# Minibinder variants against ribosomal RNA large subunit methyltransferase H

The target was ribosomal RNA large subunit methyltransferase H from Flavobacteriales.

Target sequence: MEVVLLSVNKTRDPALKTLIIDYVGRINHYVKFSMVEIPKINYSNNNKEEQKNKEAIEIKKKIKKNDICILLDENGKSLNSIQFSEHLNRYYCYNKKRLIFLIGGAFGVSKEIYSIIIDEISLSKMTFNHQMIKLFFCEQLYRANTILKNEKYHNE

Starting binder sequence: PSEKEMKAKISDATMIELGALLRAGADKFESAVRNGASKEEMERIEQDLYEKLVVLAAEVKANQ

The predicted pose of the binder on its target:
């Protein structure tokens, strides 16, 4: 199983990048994990729907046939760390090659993207900026894997 | 120790502290939402968490 965090907009904050890089390294002890970041798309006509549609084109280029795609946003099903670990374990049992976690752009995702996701989850009700959301996801993914292995990180 | 262990930039203790900061921030934000906090109060909670993360990241870089 390979896990990918697919997100719109790049992480540019040096402090957040420093912390994210360490989590990515630690997660890779448990599962093959990478981050794929789609560059910001300029929208000169200020049309939110057109921006979401352009983002969807780029998102779909990164998704392969038979990928399991999960949308991350605050409107998804609210999970604590134990519940997330249980969901993650179930995703691992689907016997698929890739598990994609998707973070949309500032306006969310288009209807077309909703047709390809199988689940919509929230690890927090926070509306953090996208860079902090990426860090928080990495911490939660690491924590979920430590729970599945009965390691001390979560229990401390 | 393995080469990977020797290359670790953030200690296990610091990783636990980082996780605790993130969880505390998320819990505080969630509580504020339940209690009907204003947008300004919620933004302050996020900014406070960010500032703590910046300090921790600076400490990590200083130890490289």
């Amino acid at each position: 199983m390979e896990v990918v965090l697919l997100s719109v907009n790049k992480t540019r904050d040096p402090a957040l990048k420093t912390l994210i890089i360490d989590y990515v390294g630690r997660i890779n002890h448990y599962v093959k994990f990478s981050m794929v970041e789609i560059p910001k798309i300029n929208y000169s006509n200020n049309n939110k729907e057109e921006q979401k549609n352009k983002e969807a084109i780029e998102i779909k280029k990164k998704i392969k046939k038979n990928d399991i795609c999960i949308l991350l946003d605050e409107n998804g099903k609210s999970l604590n760390s134990i519940q997330f670990s249980e969901h993650l374990n179930r995703y691992y049992c689907y016997n698929k090659k890739r598990l994609i976690f998707l973070i949309g752009g500032a306006f969310g995702v288009s209807k077309e993207i909703y047709s390809i996701i199988i689940d919509e989850i929230s690890l927090s009700k926070m509306t953090f900026n996208h860079q902090m959301i990426k860090l928080f996801f990495c911490e939660q993914l690491y924590r979920a894997n430590t729970i599945l292995k009965n390691e001390k990180y979560h229990n401390e | 120790p393995s080469e990977k262990e020797m290359k670790a930039k953030i200690s296990d203790a610091t990783m636990i502290e980082l996780g605790a900061l993130l969880r505390a921030g998320a819990d505080k934000f969630e509580s504020a939402v339940r209690n009907g906090a204003s947008k300004e109060e919620m933004e302050r909670i996020e900014q406070d968490l960010y500032e703590k993360l910046v300090v921790l990241a600076a400490e990590v870089k200083a130890n490289q």

Every structure and binding effect described here was computed, not measured.

(1) The starting binder served as the first template, and the edit was Lys61 to Ile, in helix 2. The lysine had rested against target Thr18. Predicted affinity was similar to the template's, and the edit was not kept. Isoleucine met the same threonine, suggesting that this contact did not need a charge.

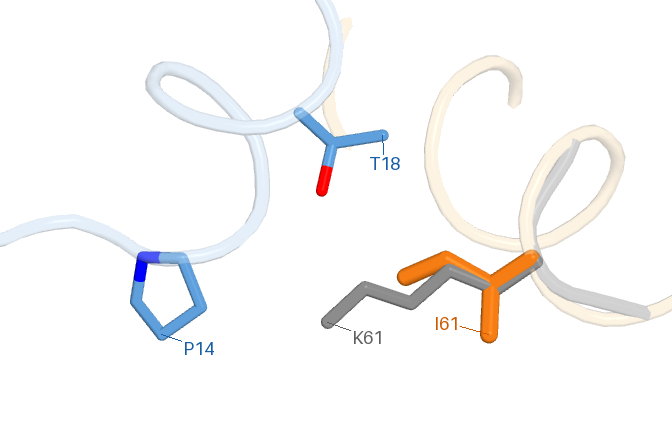
Binder Lys61 to Ile beside target Pro14 and Thr18, with the old side chain gray, the new one orange and target residues blue. Only one of the repeated predictions is pictured each time, with dashes for its possible hydrogen bonds; the description keeps to bonds found in a majority of the models.

(2) This variant combined Phe29 to Trp in helix 1 with Leu53 to Phe in helix 2. Phe29 had touched target Lys125 and Met126, and Leu53 had touched target Leu19 and Leu135. The calculation suggested poorer binding, so the template stood. Tryptophan traded target Lys125 for a hydrogen bond with Thr127, and phenylalanine added target Leu16 and Met132, but binder Glu46 lost its hydrogen bond to the target Asn129 backbone. The extra bulk may have shifted the helices, though neither edit could be blamed alone.

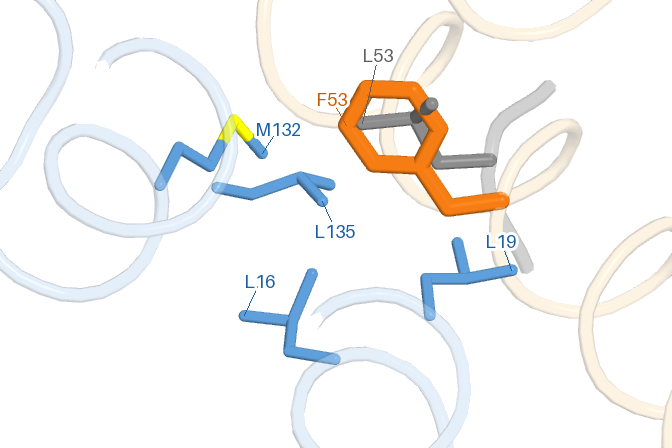
Binder Leu53 to Phe among target Leu16, Leu19, Met132 and Leu135.

(3) Phe29 to Gln replaced the ring lying against target Lys125 and Met126. Modelled binding was preserved, and the template was unchanged. Glutamine hydrogen-bonded to the side chain and backbone of target Thr127 and touched Phe128. Polar contacts with this loop probably made up for the missing ring.

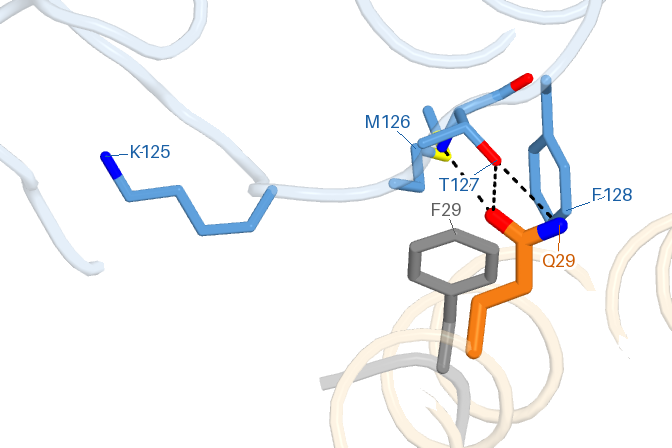
Binder Phe29 to Gln beside target Lys125, Met126, Thr127 and Phe128.

(4) Phe29 to Leu came together with Leu53 to Thr. The old residues had met target Lys125 and Met126, and target Leu19 and Leu135, respectively. Predicted affinity was higher, and this variant became the template. Leucine kept both loop contacts, while threonine lay against target Leu16 and Met132. Binder Arg23 also escaped the like charge of target Arg143 and hydrogen-bonded to target Gln140. Smaller side chains may have let the helices settle better, but the credit belonged to the pair.

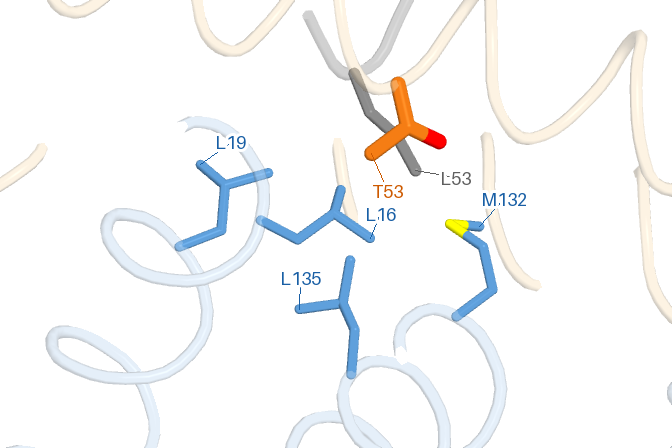
Binder Leu53 to Thr among target Leu16, Leu19, Met132 and Leu135.

(5) Leu49 to Glu altered a helix 2 residue that leaned on target Met132. The calculation suggested unchanged binding, and leucine stayed. Glutamate only grazed the methionine, so this hydrophobic contact seemed to contribute little.

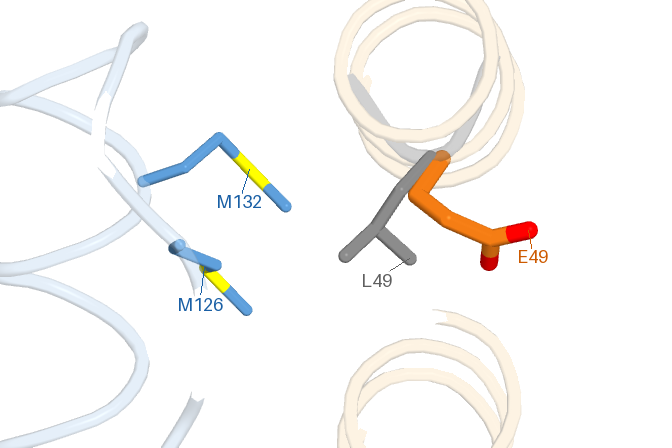
Binder Leu49 to Glu near target Met126 and Met132.

(6) Met42 to Trp enlarged a helix 2 residue that had only brushed target Lys125 and Phe128. Modelled binding was diminished, and the edit was dropped. Tryptophan did settle against target Phe128, so the contacts did not explain the loss.

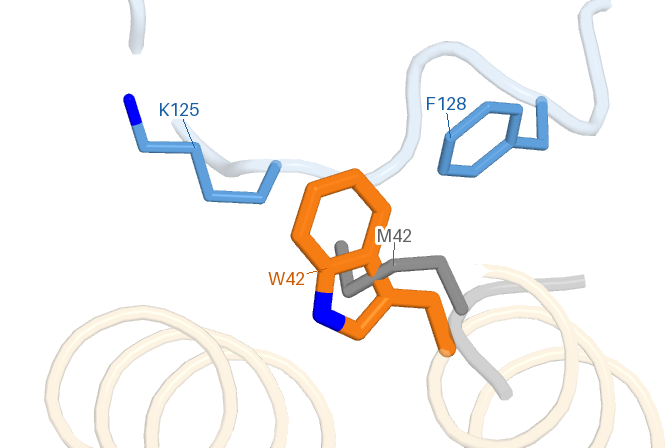
Binder Met42 to Trp near target Lys125 and Phe128.

(7) Leu49 to Ala shortened the side chain resting on target Met132. Predicted affinity was similar, and the template stood. Like glutamate, alanine scarcely reached the methionine, which again suggested that the contact was dispensable.

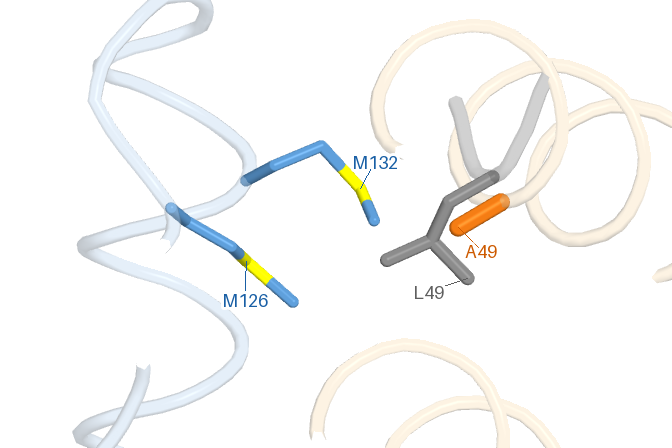
Binder Leu49 to Ala near target Met126 and Met132.

(8) Glu59 to Ile changed a helix 2 residue with no lasting contact with the target. The calculation suggested far poorer binding, and the edit was dropped. The variant could not be placed reliably on the target, so no contacts could explain the result. Replacing a presumably exposed charge with a hydrophobic group may have disturbed the binder itself.

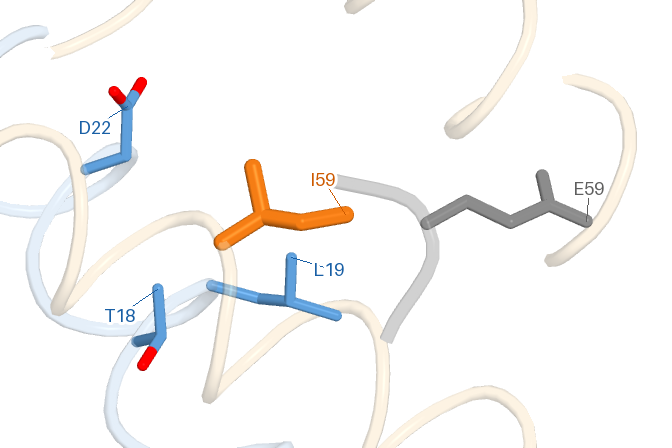
Binder Glu59 to Ile, overlaid on the template's pose, with target Thr18, Leu19 and Asp22.

(9) The next edit was Glu46 to Leu, in helix 2. The glutamate had touched target Met126 and Phe128 and hydrogen-bonded to the backbone of target Thr127, Phe128 and Asn129. Modelled binding was greatly diminished, and glutamate stayed. Leucine kept only the side-chain contact with target Phe128, and binder Arg23 again lay near target Arg143. A carboxylate can accept hydrogen bonds from backbone amides and a leucine side chain cannot, so the binder had probably lost an anchor on this loop.

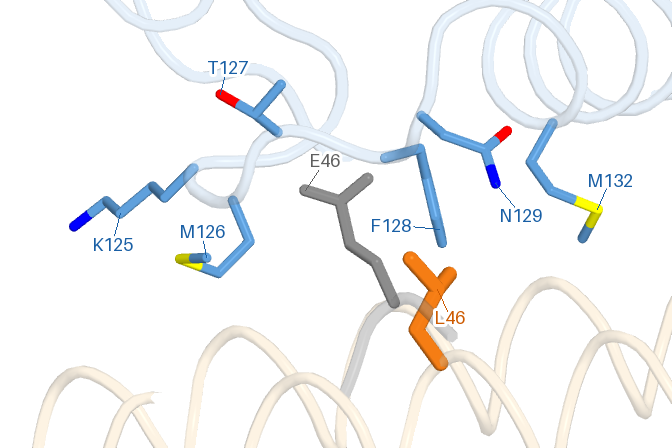
Binder Glu46 to Leu beside target Lys125 through Asn129 and Met132.

(10) Glu43 to Met changed a helix 2 residue lying against target Phe128. Predicted affinity was similar, and the edit was not kept. Methionine met the same ring, apparently gaining nothing from being more hydrophobic.

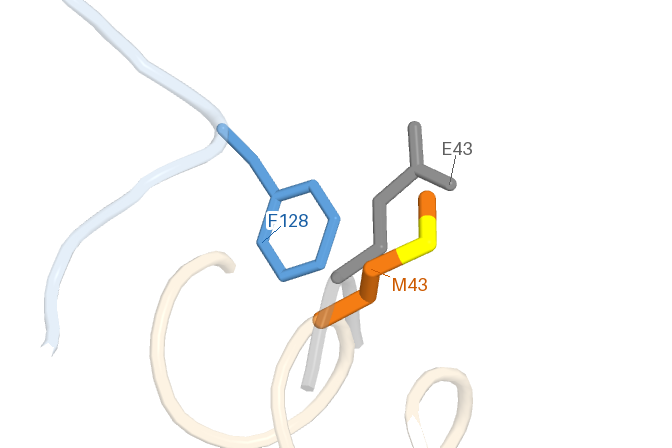
Binder Glu43 to Met beside target Phe128.

(11) Ser11 to Arg lengthened a helix 1 residue that had just grazed target Arg26. The calculation suggested better binding, and this variant became the template. Arginine made only glancing contact with target Asp22 and Arg26. Binder Val60 gained contacts with target Thr18 and Leu19, while binder Ile10 lost its hold on target Asp22 and Arg26. Attraction to the aspartate or a small shift in pose may have helped, but the contacts gave no clear explanation.

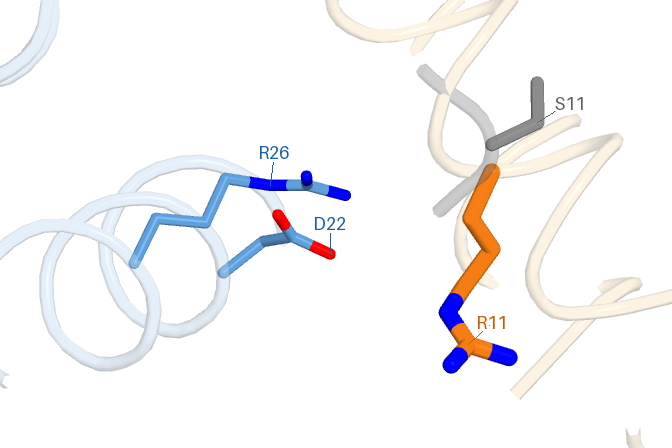
Binder Ser11 to Arg near target Asp22 and Arg26.

(12) Glu46 to Gln removed the charge from the residue that touched target Met126 and Phe128 and bonded to the backbone from Thr127 to Asn129. Modelled binding was preserved, and the template was unchanged. Glutamine touched target Phe128 and hydrogen-bonded to the backbone and side chain of Asn129. Set beside the leucine variant, this suggested that hydrogen bonding to the loop mattered more than charge.

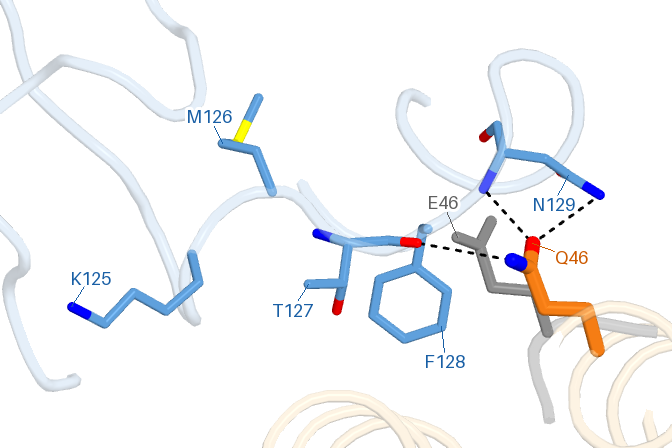
Binder Glu46 to Gln beside target Lys125 through Asn129.

(13) Glu43 to Trp put a large ring where glutamate had met target Phe128. Predicted affinity was similar, and glutamate stayed. Tryptophan touched the same residue, as did binder Met42. As with methionine at position 43, extra hydrophobic surface seemed to offer little.

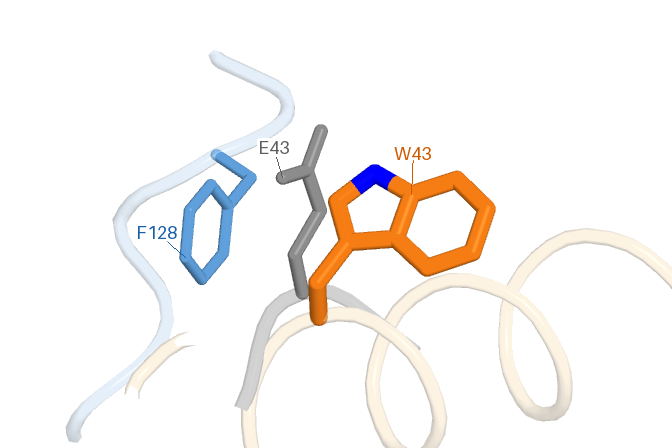
Binder Glu43 to Trp beside target Phe128.

(14) Met42 to Gln made polar a side chain that had brushed target Lys125 and Phe128. The calculation suggested unchanged binding, and the template stood. Glutamine made no persistent contact with the target, so the methionine's light contacts were probably unimportant.

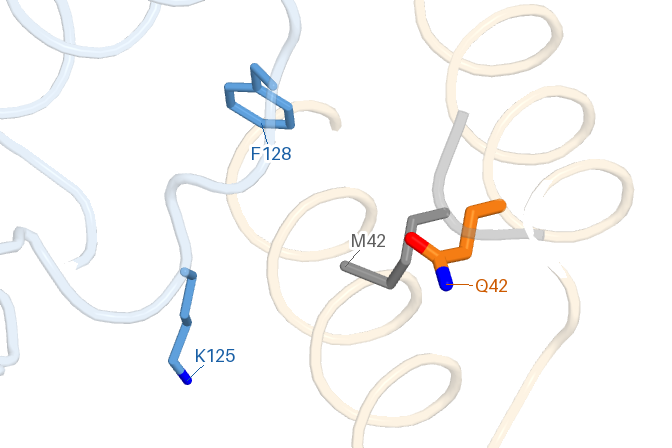
Binder Met42 to Gln near target Lys125 and Phe128.

(15) Ile16 to Arg was paired with Leu18 to Lys, both in helix 1. The isoleucine had rested on target Tyr153, and the leucine on target Leu19 and Tyr23. Modelled binding was greatly diminished, and both edits were dropped. Arginine hardly reached target Tyr153, while lysine kept target Leu19, lost Tyr23 and formed a salt bridge with Asp22. The bridge apparently could not repay the lost hydrophobic packing, though the two edits were not tested separately.

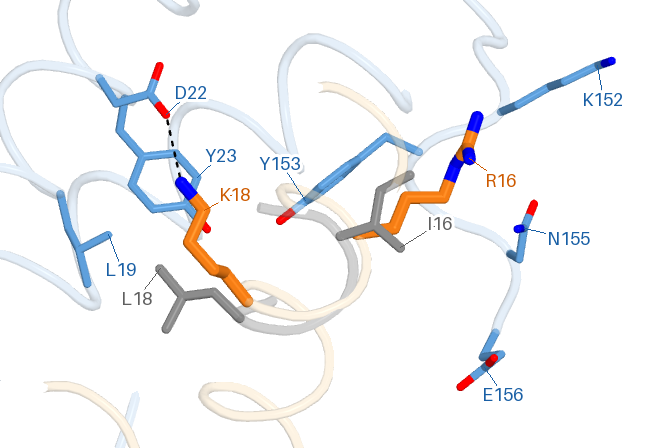
Binder Ile16 to Arg and Leu18 to Lys, with target residues including Leu19, Asp22, Tyr23 and Tyr153.

(16) Arg23 to Glu in helix 1 came with Ala57 to Gly in helix 2. The arginine had lightly touched target Ser81, Phe136 and Gln140, and the alanine had sat against target Ala15 and Leu19. Predicted affinity was similar, and neither edit was kept. Glutamate formed a salt bridge with target Arg143, while glycine only skimmed target Ala15, Thr18 and Leu19. A favorable charge pair may have offset looser packing, or both edits may have mattered little.

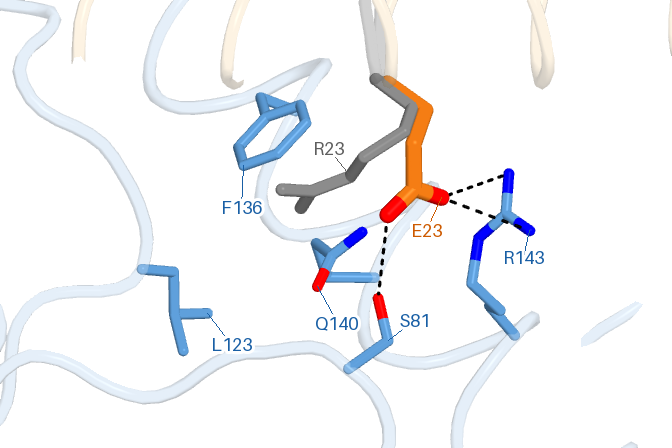
Binder Arg23 to Glu among target Ser81, Leu123, Phe136, Gln140 and Arg143.

The best design overall was variant 11, which carried Ser11 to Arg, Phe29 to Leu and Leu53 to Thr. It was predicted to bind far better than the starting binder, and its interface was modelled with confidence.

Final binder sequence: PSEKEMKAKIRDATMIELGALLRAGADKLESAVRNGASKEEMERIEQDLYEKTVVLAAEVKANQ

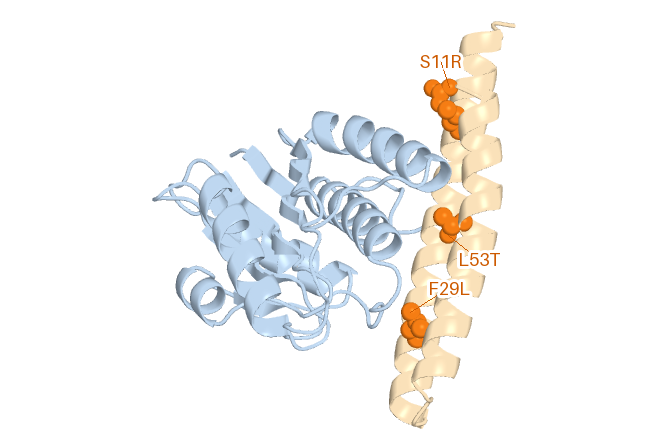
The whole final complex, with the target pale blue, the binder pale orange and the side chains that differ from the start as orange spheres.

Taken together, the predictions favored a binder that laid hydrophobic side chains along the target's helices and hydrogen-bonded to its loop. Binder Met15, Ile16 and Leu18 covered target Leu19, Tyr23 and the loop residue Tyr153, while binder Leu22 and Ala26 met target Phe136, and binder Ala57 and Val60 met target Leu19. Binder Asp12 paired with target Arg26, and binder Tyr50 bonded to target Asp13, though neither was varied. The clearest preference was for a hydrogen-bonding side chain, Glu or Gln, at binder position 46, facing target Thr127 to Asn129.

On the binder, the predictions also favored Arg11 and the compact pair of Leu29 and Thr53, and they tolerated the edits tried at positions 43, 49 and 61. They disfavored Trp29 together with Phe53, tryptophan at 42, leucine at 46, isoleucine in place of Glu59, and positive charges placed together at 16 and 18.